# Design review: a minibinder against the ribonuclease VapC

The starting design was a helical minibinder of 89 residues that lay with its first helix against the bacterial ribonuclease VapC. All structures and binding effects described here came from computation rather than experiment.

Target sequence: MARRTAAGPRRRFSRYSGRSRQTGRYSVSAYLLDTNIISDLVRNPSGPCARRIERIDPGDLCTSIIVAAELRYGCAKKGSAKLLNRVESVLAFVPVLPLDIPADCEYGGIRAELEAAGQTIGMNDLLIAAHAYTLKATLVTNNTREFMRIRGLKVENWLEDGT

Starting binder: SLRNTLLLLMAEDIANGENEDIVYDFFEEFGVSDEEVEVIYEKIGKSEEAILEVAKELKEKYGLDEEEYEIMYQGLVAFRKFIKALEEQ

A model of the two together, with the target as the first chain:
Amino acid sequence: MARRTAAGPRRRFSRYSGRSRQTGRYSVSAYLLDTNIISDLVRNPSGPCARRIERIDPGDLCTSIIVAAELRYGCAKKGSAKLLNRVESVLAFVPVLPLDIPADCEYGGIRAELEAAGQTIGMNDLLIAAHAYTLKATLVTNNTREFMRIRGLKVENWLEDGT
Amino acid sequence: SLRNTLLLLMAEDIANGENEDIVYDFFEEFGVSDEEVEVIYEKIGKSEEAILEVAKELKEKYGLDEEEYEIMYQGLVAFRKFIKALEEQ
Repeated sequence: MARRTAAGPRRRFSRYSGRSRQTGRYSVSAYLLDTNIISDLVRNPSGPCARRIERIDPGDLCTSIIVAAELRYGCAKKGSAKLLNRVESVLAFVPVLPLDIPADCEYGGIRAELEAAGQTIGMNDLLIAAHAYTLKATLVTNNTREFMRIRGLKVENWLEDGT
Repeated sequence: SLRNTLLLLMAEDIANGENEDIVYDFFEEFGVSDEEVEVIYEKIGKSEEAILEVAKELKEKYGLDEEEYEIMYQGLVAFRKFIKALEEQ
């Protein structure tokens, strides 16, 4: 971690700080990584998302089963064993969380609200949003304009400065 | 760990010659200066046998644990592959 100046010499990446809470409700500090964020980690292992992760406790990171499905579909579509191996390597260390109740309730509410406002988003994105919302996690994505339409959902973009 | 996974992906990218800046990024993660990377380049570019010697020197100098040492060794192997690919251009 040779950041610009007095980077900590041998502690660029701290070890996990102990056990994460693994109950059915995750803390508000958790980050749920969208498909484009994990794709950036895979394609650019020294890129902006990777640099941001250096400052985050690994126990605070997760992703959705919907995201994992999209990534694996992308690999199958390209037919690239290399890409699949890289994706699997990252997903081994970013917990892939099941989409569980009450995300079904959150999905229904979010979808109805957006449709009433004439503001549709993609169906997988809607499931990902419901997942992050249910977990009280910050959704990390490059699609901030789409997801910021959802009231109460915390959204960050690690691919752009200041977002 | 995720950090170690990302470092290994960097090593893969070095070996593939996709982005020469990633060589410096890889070594920066261990605290190795750009100037020292240039010295490493000359040593391992001249001799494949130098890879192990350089890996041991870096382990001692930067106090690498066994996982970091193994990743550094793989990075050096990838770096030599990159150097050899440049020499063929």

On helix 1, binder Leu2, Thr5, Leu6, Leu9 and Met10 covered a largely nonpolar target surface that included Leu41, Pro45, Ile53, Val90 and Phe93. Binder Glu12 and Asp13 formed salt bridges with target Arg86, as did the loop residue Glu18 with target Lys82. On helix 2, Asp25 engaged target Ser46 and Arg51, while Glu29 lay near the like charge of target Glu54.

## 1. Ser1Leu, Leu2Tyr, Arg3Tyr, Gly31Tyr

This variant ranked far worse than the start and could not be placed reliably on the target. Binder Leu2 had nestled among target Ile53, Phe93 and Val94, whereas the other replaced residues made little or no contact. Tyrosine may have been too bulky for that patch, although its effect was not isolated.

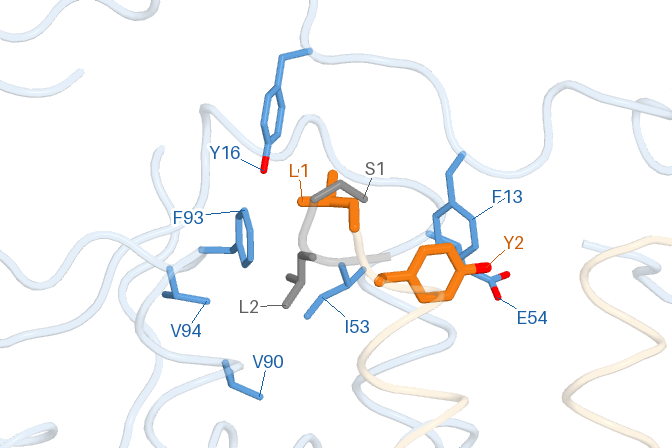
Leu2Tyr and Ser1Leu laid onto the earlier pose near target Ile53, Phe93 and Val94, with old side chains gray, new ones orange and target residues blue. Each close-up shows one of several predicted models, with close polar atoms joined by dashes; a bond that most other predictions lack is treated as absent in the text.

## 2. Asp25Glu, Glu29Lys, Arg80Glu, Lys81Glu

These substitutions were predicted to be harmless but no help, and were not kept. Binder Lys29 replaced a like-charge pairing with a salt bridge to target Glu54. Binder Glu25 retained the hydrogen bond to target Ser46 but lost the bridge to Arg51, so gain and loss may have cancelled. The helix 5 substitutions stayed off the interface.

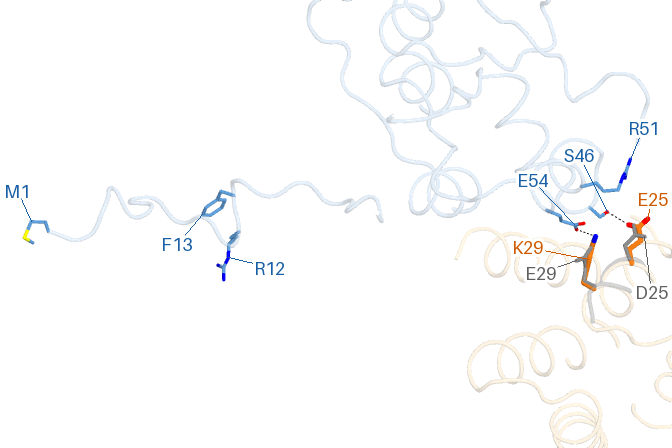
Asp25Glu and Glu29Lys beside target Ser46, Arg51 and Glu54.

## 3. Glu29Gln, Glu38Asn

The pair came out far behind the start in the prediction. The binder adopted a different pose, in which Gln29 lay against target Asn44 and Pro45 and hydrogen-bonded with Ser46. Binder position 38 made no lasting contact before or after. The altered placement may have mattered more than the new hydrogen bonding.

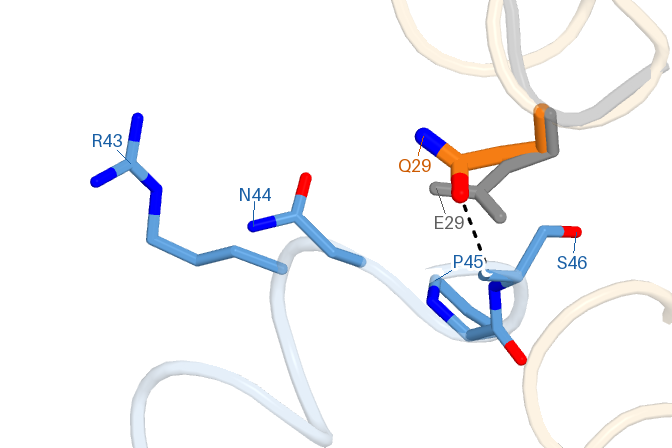
Glu29Gln near target Asn44, Pro45 and Ser46, with the old binder laid onto the new pose.

## 4. Met10Arg, Phe30Met, Asp65Ala, Glu67Lys

This set was expected to reduce affinity greatly. Yet binder Arg10 kept methionine's contacts with target Pro45 and Ser46, adding a hydrogen bond to the Pro45 backbone and a salt bridge to Glu54. The other positions lay outside the interface, so the contacts did not explain the loss.

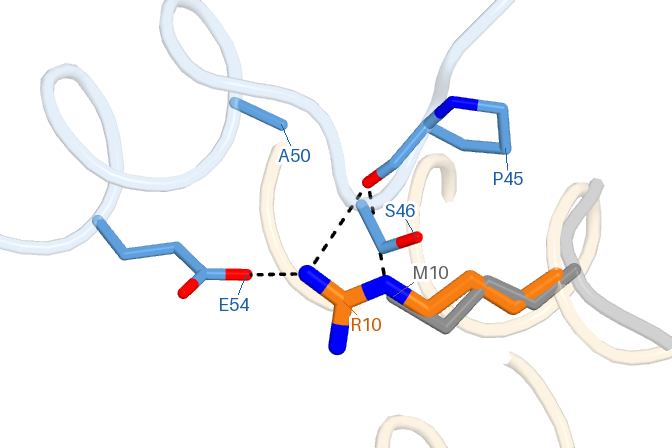
Met10Arg with target Pro45, Ser46 and Glu54.

## 5. Asn16Tyr, Glu28Pro, Phe30Leu, Leu64Tyr

Against the start, this variant ranked far worse, and its pose was uncertain. Binder Asn16 had only grazed target Lys82, and the rest had no persistent contacts. Proline lacks the backbone hydrogen a helix relies on, so Pro28 may have distorted binder helix 2.

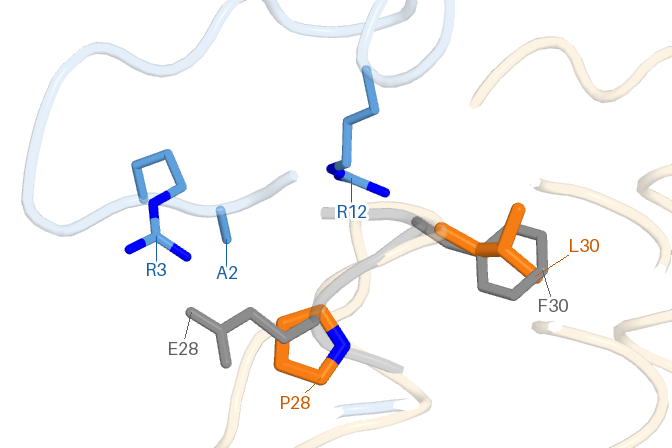
Glu28Pro and Phe30Leu laid onto the earlier pose near target Ala2, Arg3 and Arg12.

## 6. Thr5Phe, Leu64Trp

Together these were predicted to be very harmful, and no dependable pose emerged. The small binder Thr5 had rested against target Ser89 and Val90, where a phenyl ring may not have fitted. Trp64, in a binder loop outside the interface, could also have disturbed the fold.

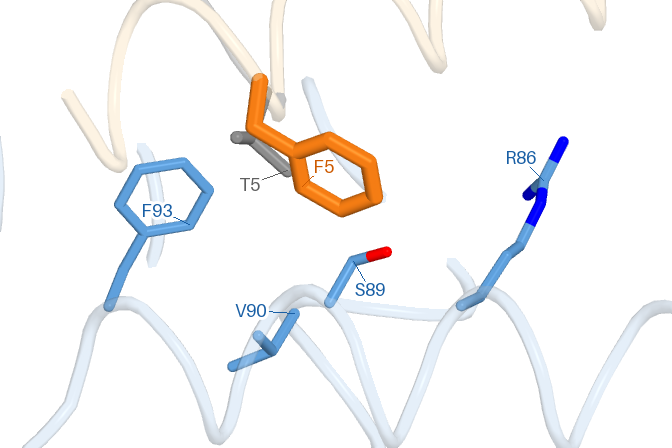
Thr5Phe beside target Ser89, Val90 and Phe93.

## 7. Arg3Lys, Glu12Arg, Asp25Asn, Glu29Met

The prediction put this variant far behind the start, without a trustworthy placement. Binder Glu12 had paired with target Arg86 beside Lys82, so an arginine there would probably have been repelled. Binder Asn25 also lacked the charge that had bridged to target Arg51. Either change could have contributed.

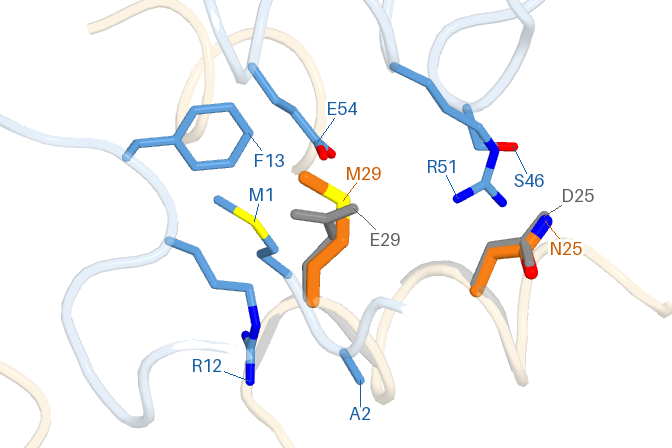
Asp25Asn and Glu29Met laid onto the earlier pose near target Ser46, Arg51 and Glu54.

## 8. Thr5Ile, Leu9Met, Tyr62His, Glu88Asp

This variant ranked about level with the start, which remained the best design so far. In a shifted pose, binder Ile5 touched target Ser89 and Phe93. Binder Met9 stayed against target Pro45 and Arg86, its backbone hydrogen-bonding to the latter. The other substitutions made no contact. Moderately sized nonpolar side chains appeared to be tolerated at both helix 1 positions.

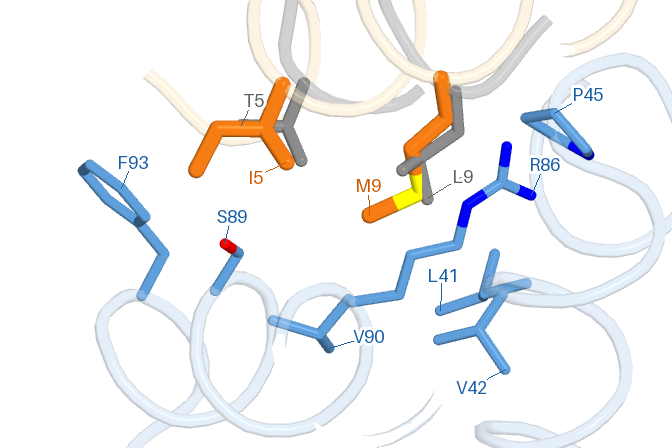
Leu9Met and Thr5Ile with target Pro45, Arg86, Ser89 and Phe93.

## 9. Leu2Phe, Glu29Ala

These substitutions were expected to reduce affinity. Binder Phe2 kept leucine's partners and also reached target Leu61 and Val90, but the pose moved: binder Thr5 traded target Val90 for Phe93, and binder Leu6 left target Leu41. Binder Ala29 made no contact. The larger ring may have gained its packing at its neighbours' expense.

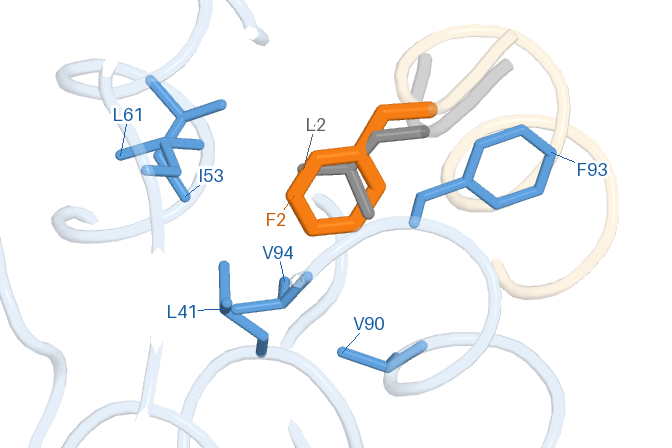
Leu2Phe among target Ile53, Leu61, Val90, Phe93 and Val94.

## 10. Leu9Trp, Glu28Phe

The pair ranked worse than the start. Binder Trp9 extended to target Val42, Ser89 and Val90, while binder Phe28 brushed target Arg12. As the pose shifted, binder Thr5 lost target Ser89 and Val90, and binder Leu2 lost target Val94. Tryptophan plausibly crowded the beginning of helix 1 out of position.

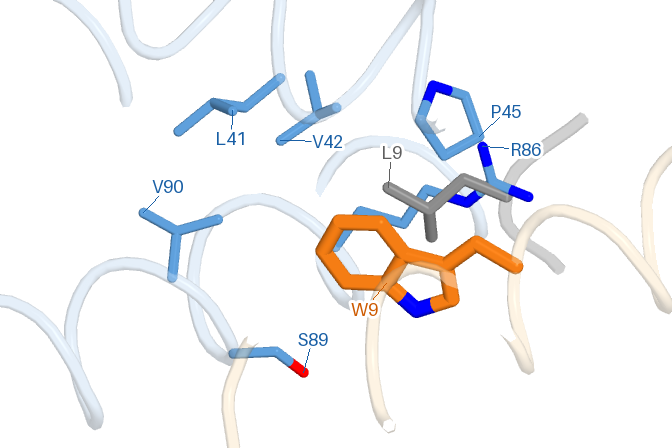
Leu9Trp with target Val42, Pro45, Arg86, Ser89 and Val90.

## 11. Asp21Asn, Ile22Val, Glu38Asn, Val39Glu

This variant came out ahead in the prediction, and all its substitutions were carried forward. The pose shifted and the target's N-terminal segment joined the interface. Binder Asn21 met target Arg4, and binder Val23 and Tyr24 settled against target Met1, with Tyr24 hydrogen-bonding to its backbone. Binder Val22 and Asn38 made only glancing contact, and Glu39 none. The wider interface may explain the gain, but no single substitution could be credited.

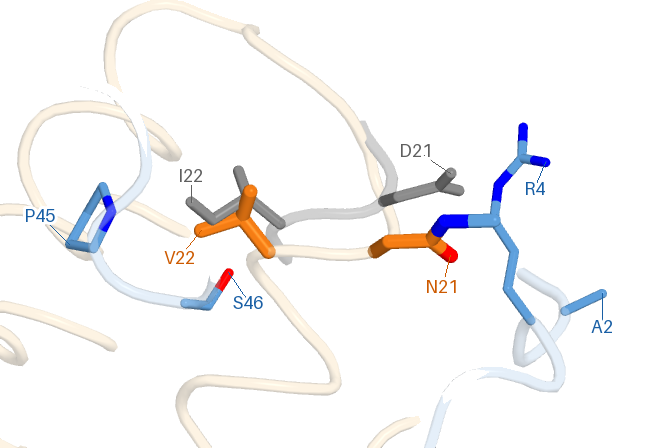
Asp21Asn and Ile22Val near target Arg4, Pro45 and Ser46.

## 12. Leu6Phe, Val23Phe, Glu28Pro, Phe79Met

Relative to variant 11, this set was predicted to be very harmful, leaving the pose unresolved. Binder Leu6 had fitted against target Leu41, Pro45 and Ala50, and binder Val23 and Phe79 against target Met1. Binder Glu28 had bridged to target Arg3 and Arg10. Crowding, lost charge pairing and a proline within a helix were all plausible causes.

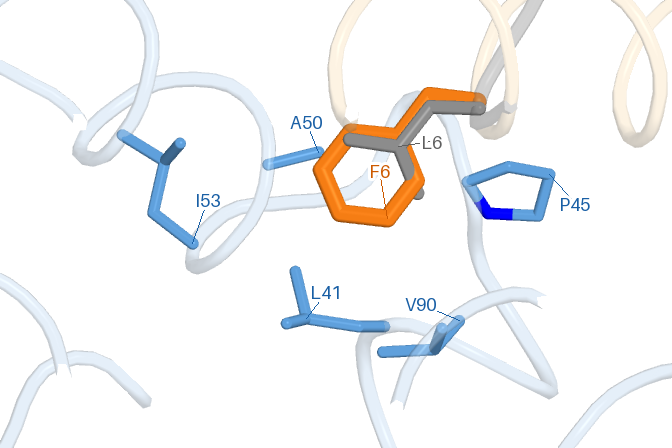
Leu6Phe laid onto the earlier pose among target Leu41, Pro45 and Ala50.

## 13. Thr5Tyr, Met10Tyr, Glu28Gln, Tyr41Ile

This variant ranked far worse than the best design so far and had no reliable placement. As in variant 6, an aromatic ring replaced binder Thr5, again suggesting limited room beside target Ser89 and Val90. However, binder Met10, Glu28 and Tyr41 had also made contacts, including target Pro45, Arg10 and Met1 respectively, so the cause remained open.

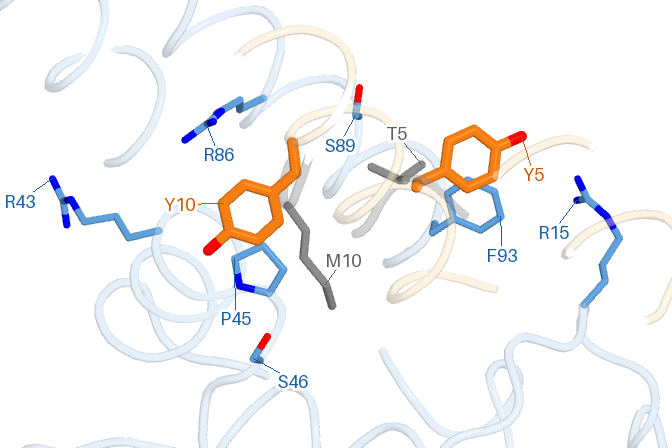
Thr5Tyr and Met10Tyr near target Pro45, Ser46, Ser89 and Phe93.

## 14. Glu20Asp, Val23Thr, Glu29Arg, Phe30Leu

Lower affinity than variant 11 was expected from these substitutions. Binder Arg29 gained a salt bridge to target Glu54 in place of one to Arg10, and binder Leu30 made no contact. With the pose shifted, binder positions 20, 23 and 24 all lost target Met1. Releasing the target's N-terminus may have outweighed the new pairing.

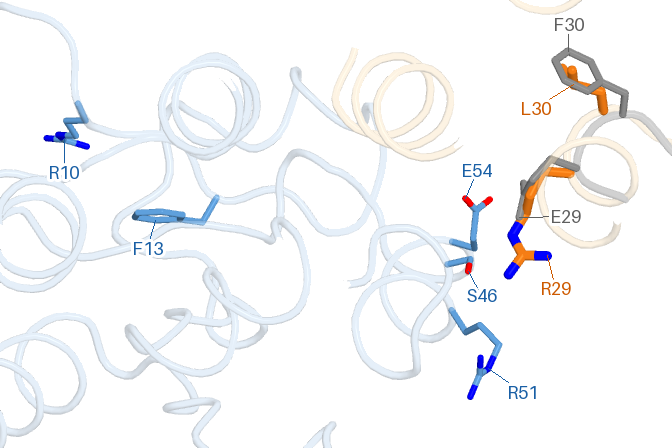
Glu29Arg and Phe30Leu near target Arg10, Arg51 and Glu54.

## 15. Met10Ile, Glu29Asp, Asp34Thr, Asn38Lys

This combination fell behind variant 11 in the prediction. Binder Ile10 preserved the contacts with target Pro45 and Ser46. Binder Asp29 lost the bridge to target Arg10 while remaining near Glu54, and binder Thr34 gave up the bridge to target Arg3. The pose shifted and contact with target Met1 thinned, again suggesting a cost to loosening that segment.

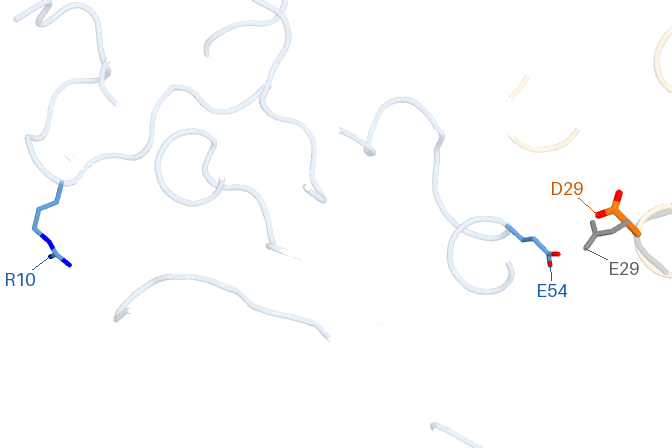
Glu29Asp with target Arg10 and Glu54.

## 16. Asn16Asp, Glu29Gln

This pair was expected to enhance affinity over variant 11, and both substitutions were kept. Binder Asp16 turned a faint contact with target Lys82 into a salt bridge. Binder Gln29 gave up the bridge to target Arg10 but hydrogen-bonded to Glu54, its neutral amide removing the like-charge pairing. Binder Asp25 and Glu28 lost their bridges to target Arg3.

Either substitution could have supplied the gain. Gln29 and Asn38, now both present, had ranked far worse together in variant 3, so their effect apparently depended on the surrounding sequence and pose.

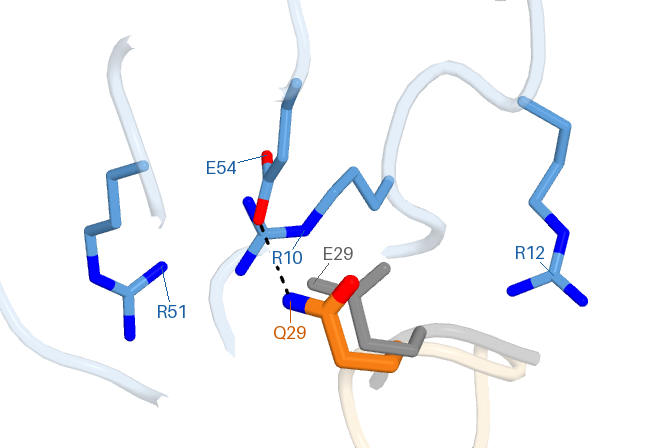
Glu29Gln with target Arg10, Arg51 and Glu54.

## 17. Leu8Gln, Asn19Asp, Glu28Ala, Arg80Tyr

Compared with variant 16, this one ranked far worse. Binder Ala28 could not maintain the salt bridge to target Arg10, and the pose moved. The other positions had no lasting target contact. The missing bridge probably contributed, though a polar residue at position 8 could also have unsettled binder helix 1.

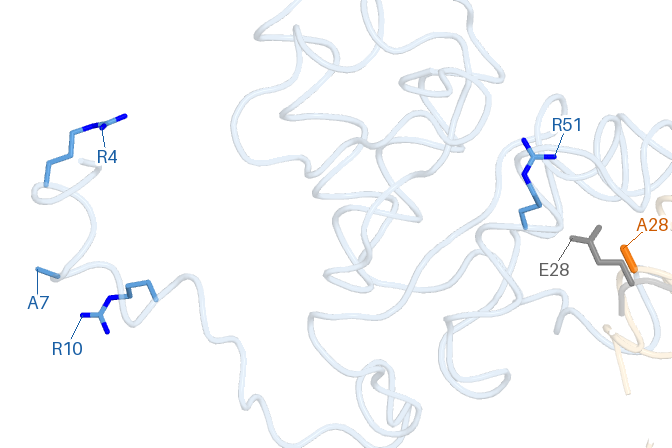
Glu28Ala near target Arg4, Ala7 and Arg10.

## 18. Leu6Val, Val23Leu, Val37Trp, Tyr41Asn

These substitutions were predicted to be very harmful to the best design so far. In a shifted pose, binder Val6 touched target Leu41 and Pro45 but no longer reached Ala50. Binder Leu23 and Asn41 lost target Met1, and binder Trp37 made no contact. Disruption around Met1 and altered helix 1 packing could each have played a part.

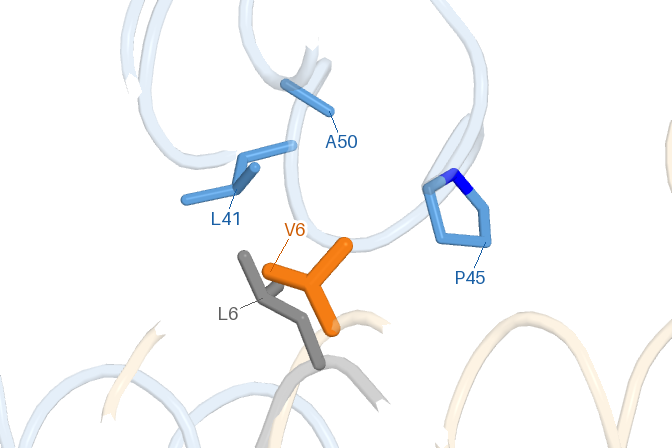
Leu6Val with target Leu41, Pro45 and Ala50.

## The final design and what VapC wants from a binder

Variant 16 was the best overall, ranking better than the start with a confidently predicted interface. It carried Asn16Asp, Asp21Asn, Ile22Val, Glu29Gln, Glu38Asn and Val39Glu.

Final binder: SLRNTLLLLMAEDIADGENENVVYDFFEQFGVSDEEVNEIYEKIGKSEEAILEVAKELKEKYGLDEEEYEIMYQGLVAFRKFIKALEEQ

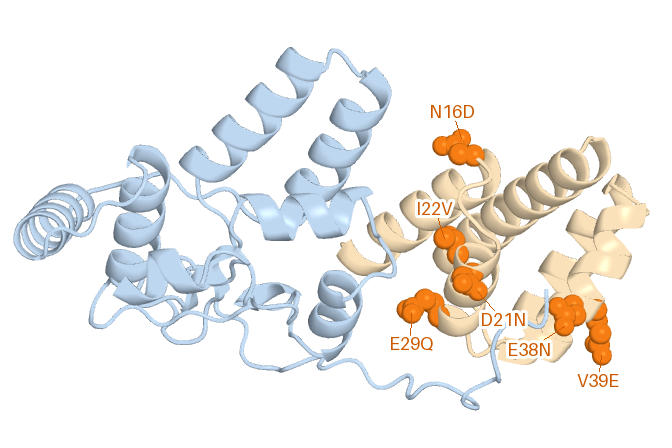
The final complex, with the target pale blue, the binder pale orange and side chains that differ from the start as orange spheres.

The predictions favored nonaromatic side chains of modest size on binder helix 1: Leu2 against target Ile53, Phe93 and Val94, Thr5 against target Ser89 and Val90, and Leu6, Leu9 and Met10 around target Pro45. Further along, they favored acidic residues at binder positions 12, 13 and 16, facing target Lys82 and Arg86.

On helix 2, the preferred arrangement had Asp25 hydrogen-bonding to target Ser46, Glu28 pairing with target Arg10, and a neutral Gln29 meeting target Glu54. The binder's aromatic Tyr24, Tyr41 and Phe79 gathered around target Met1, although that contact deserves caution because chain ends are often mobile.

The predictions disfavored variants that put aromatic rings on the contact face of helix 1, placed proline in helix 2, reversed the charge at binder position 12 or loosened the target's N-terminal segment. Because substitutions always came in groups, these preferences are inferences. Extra contacts at a single position were a poor guide on their own, especially when neighbouring residues lost theirs.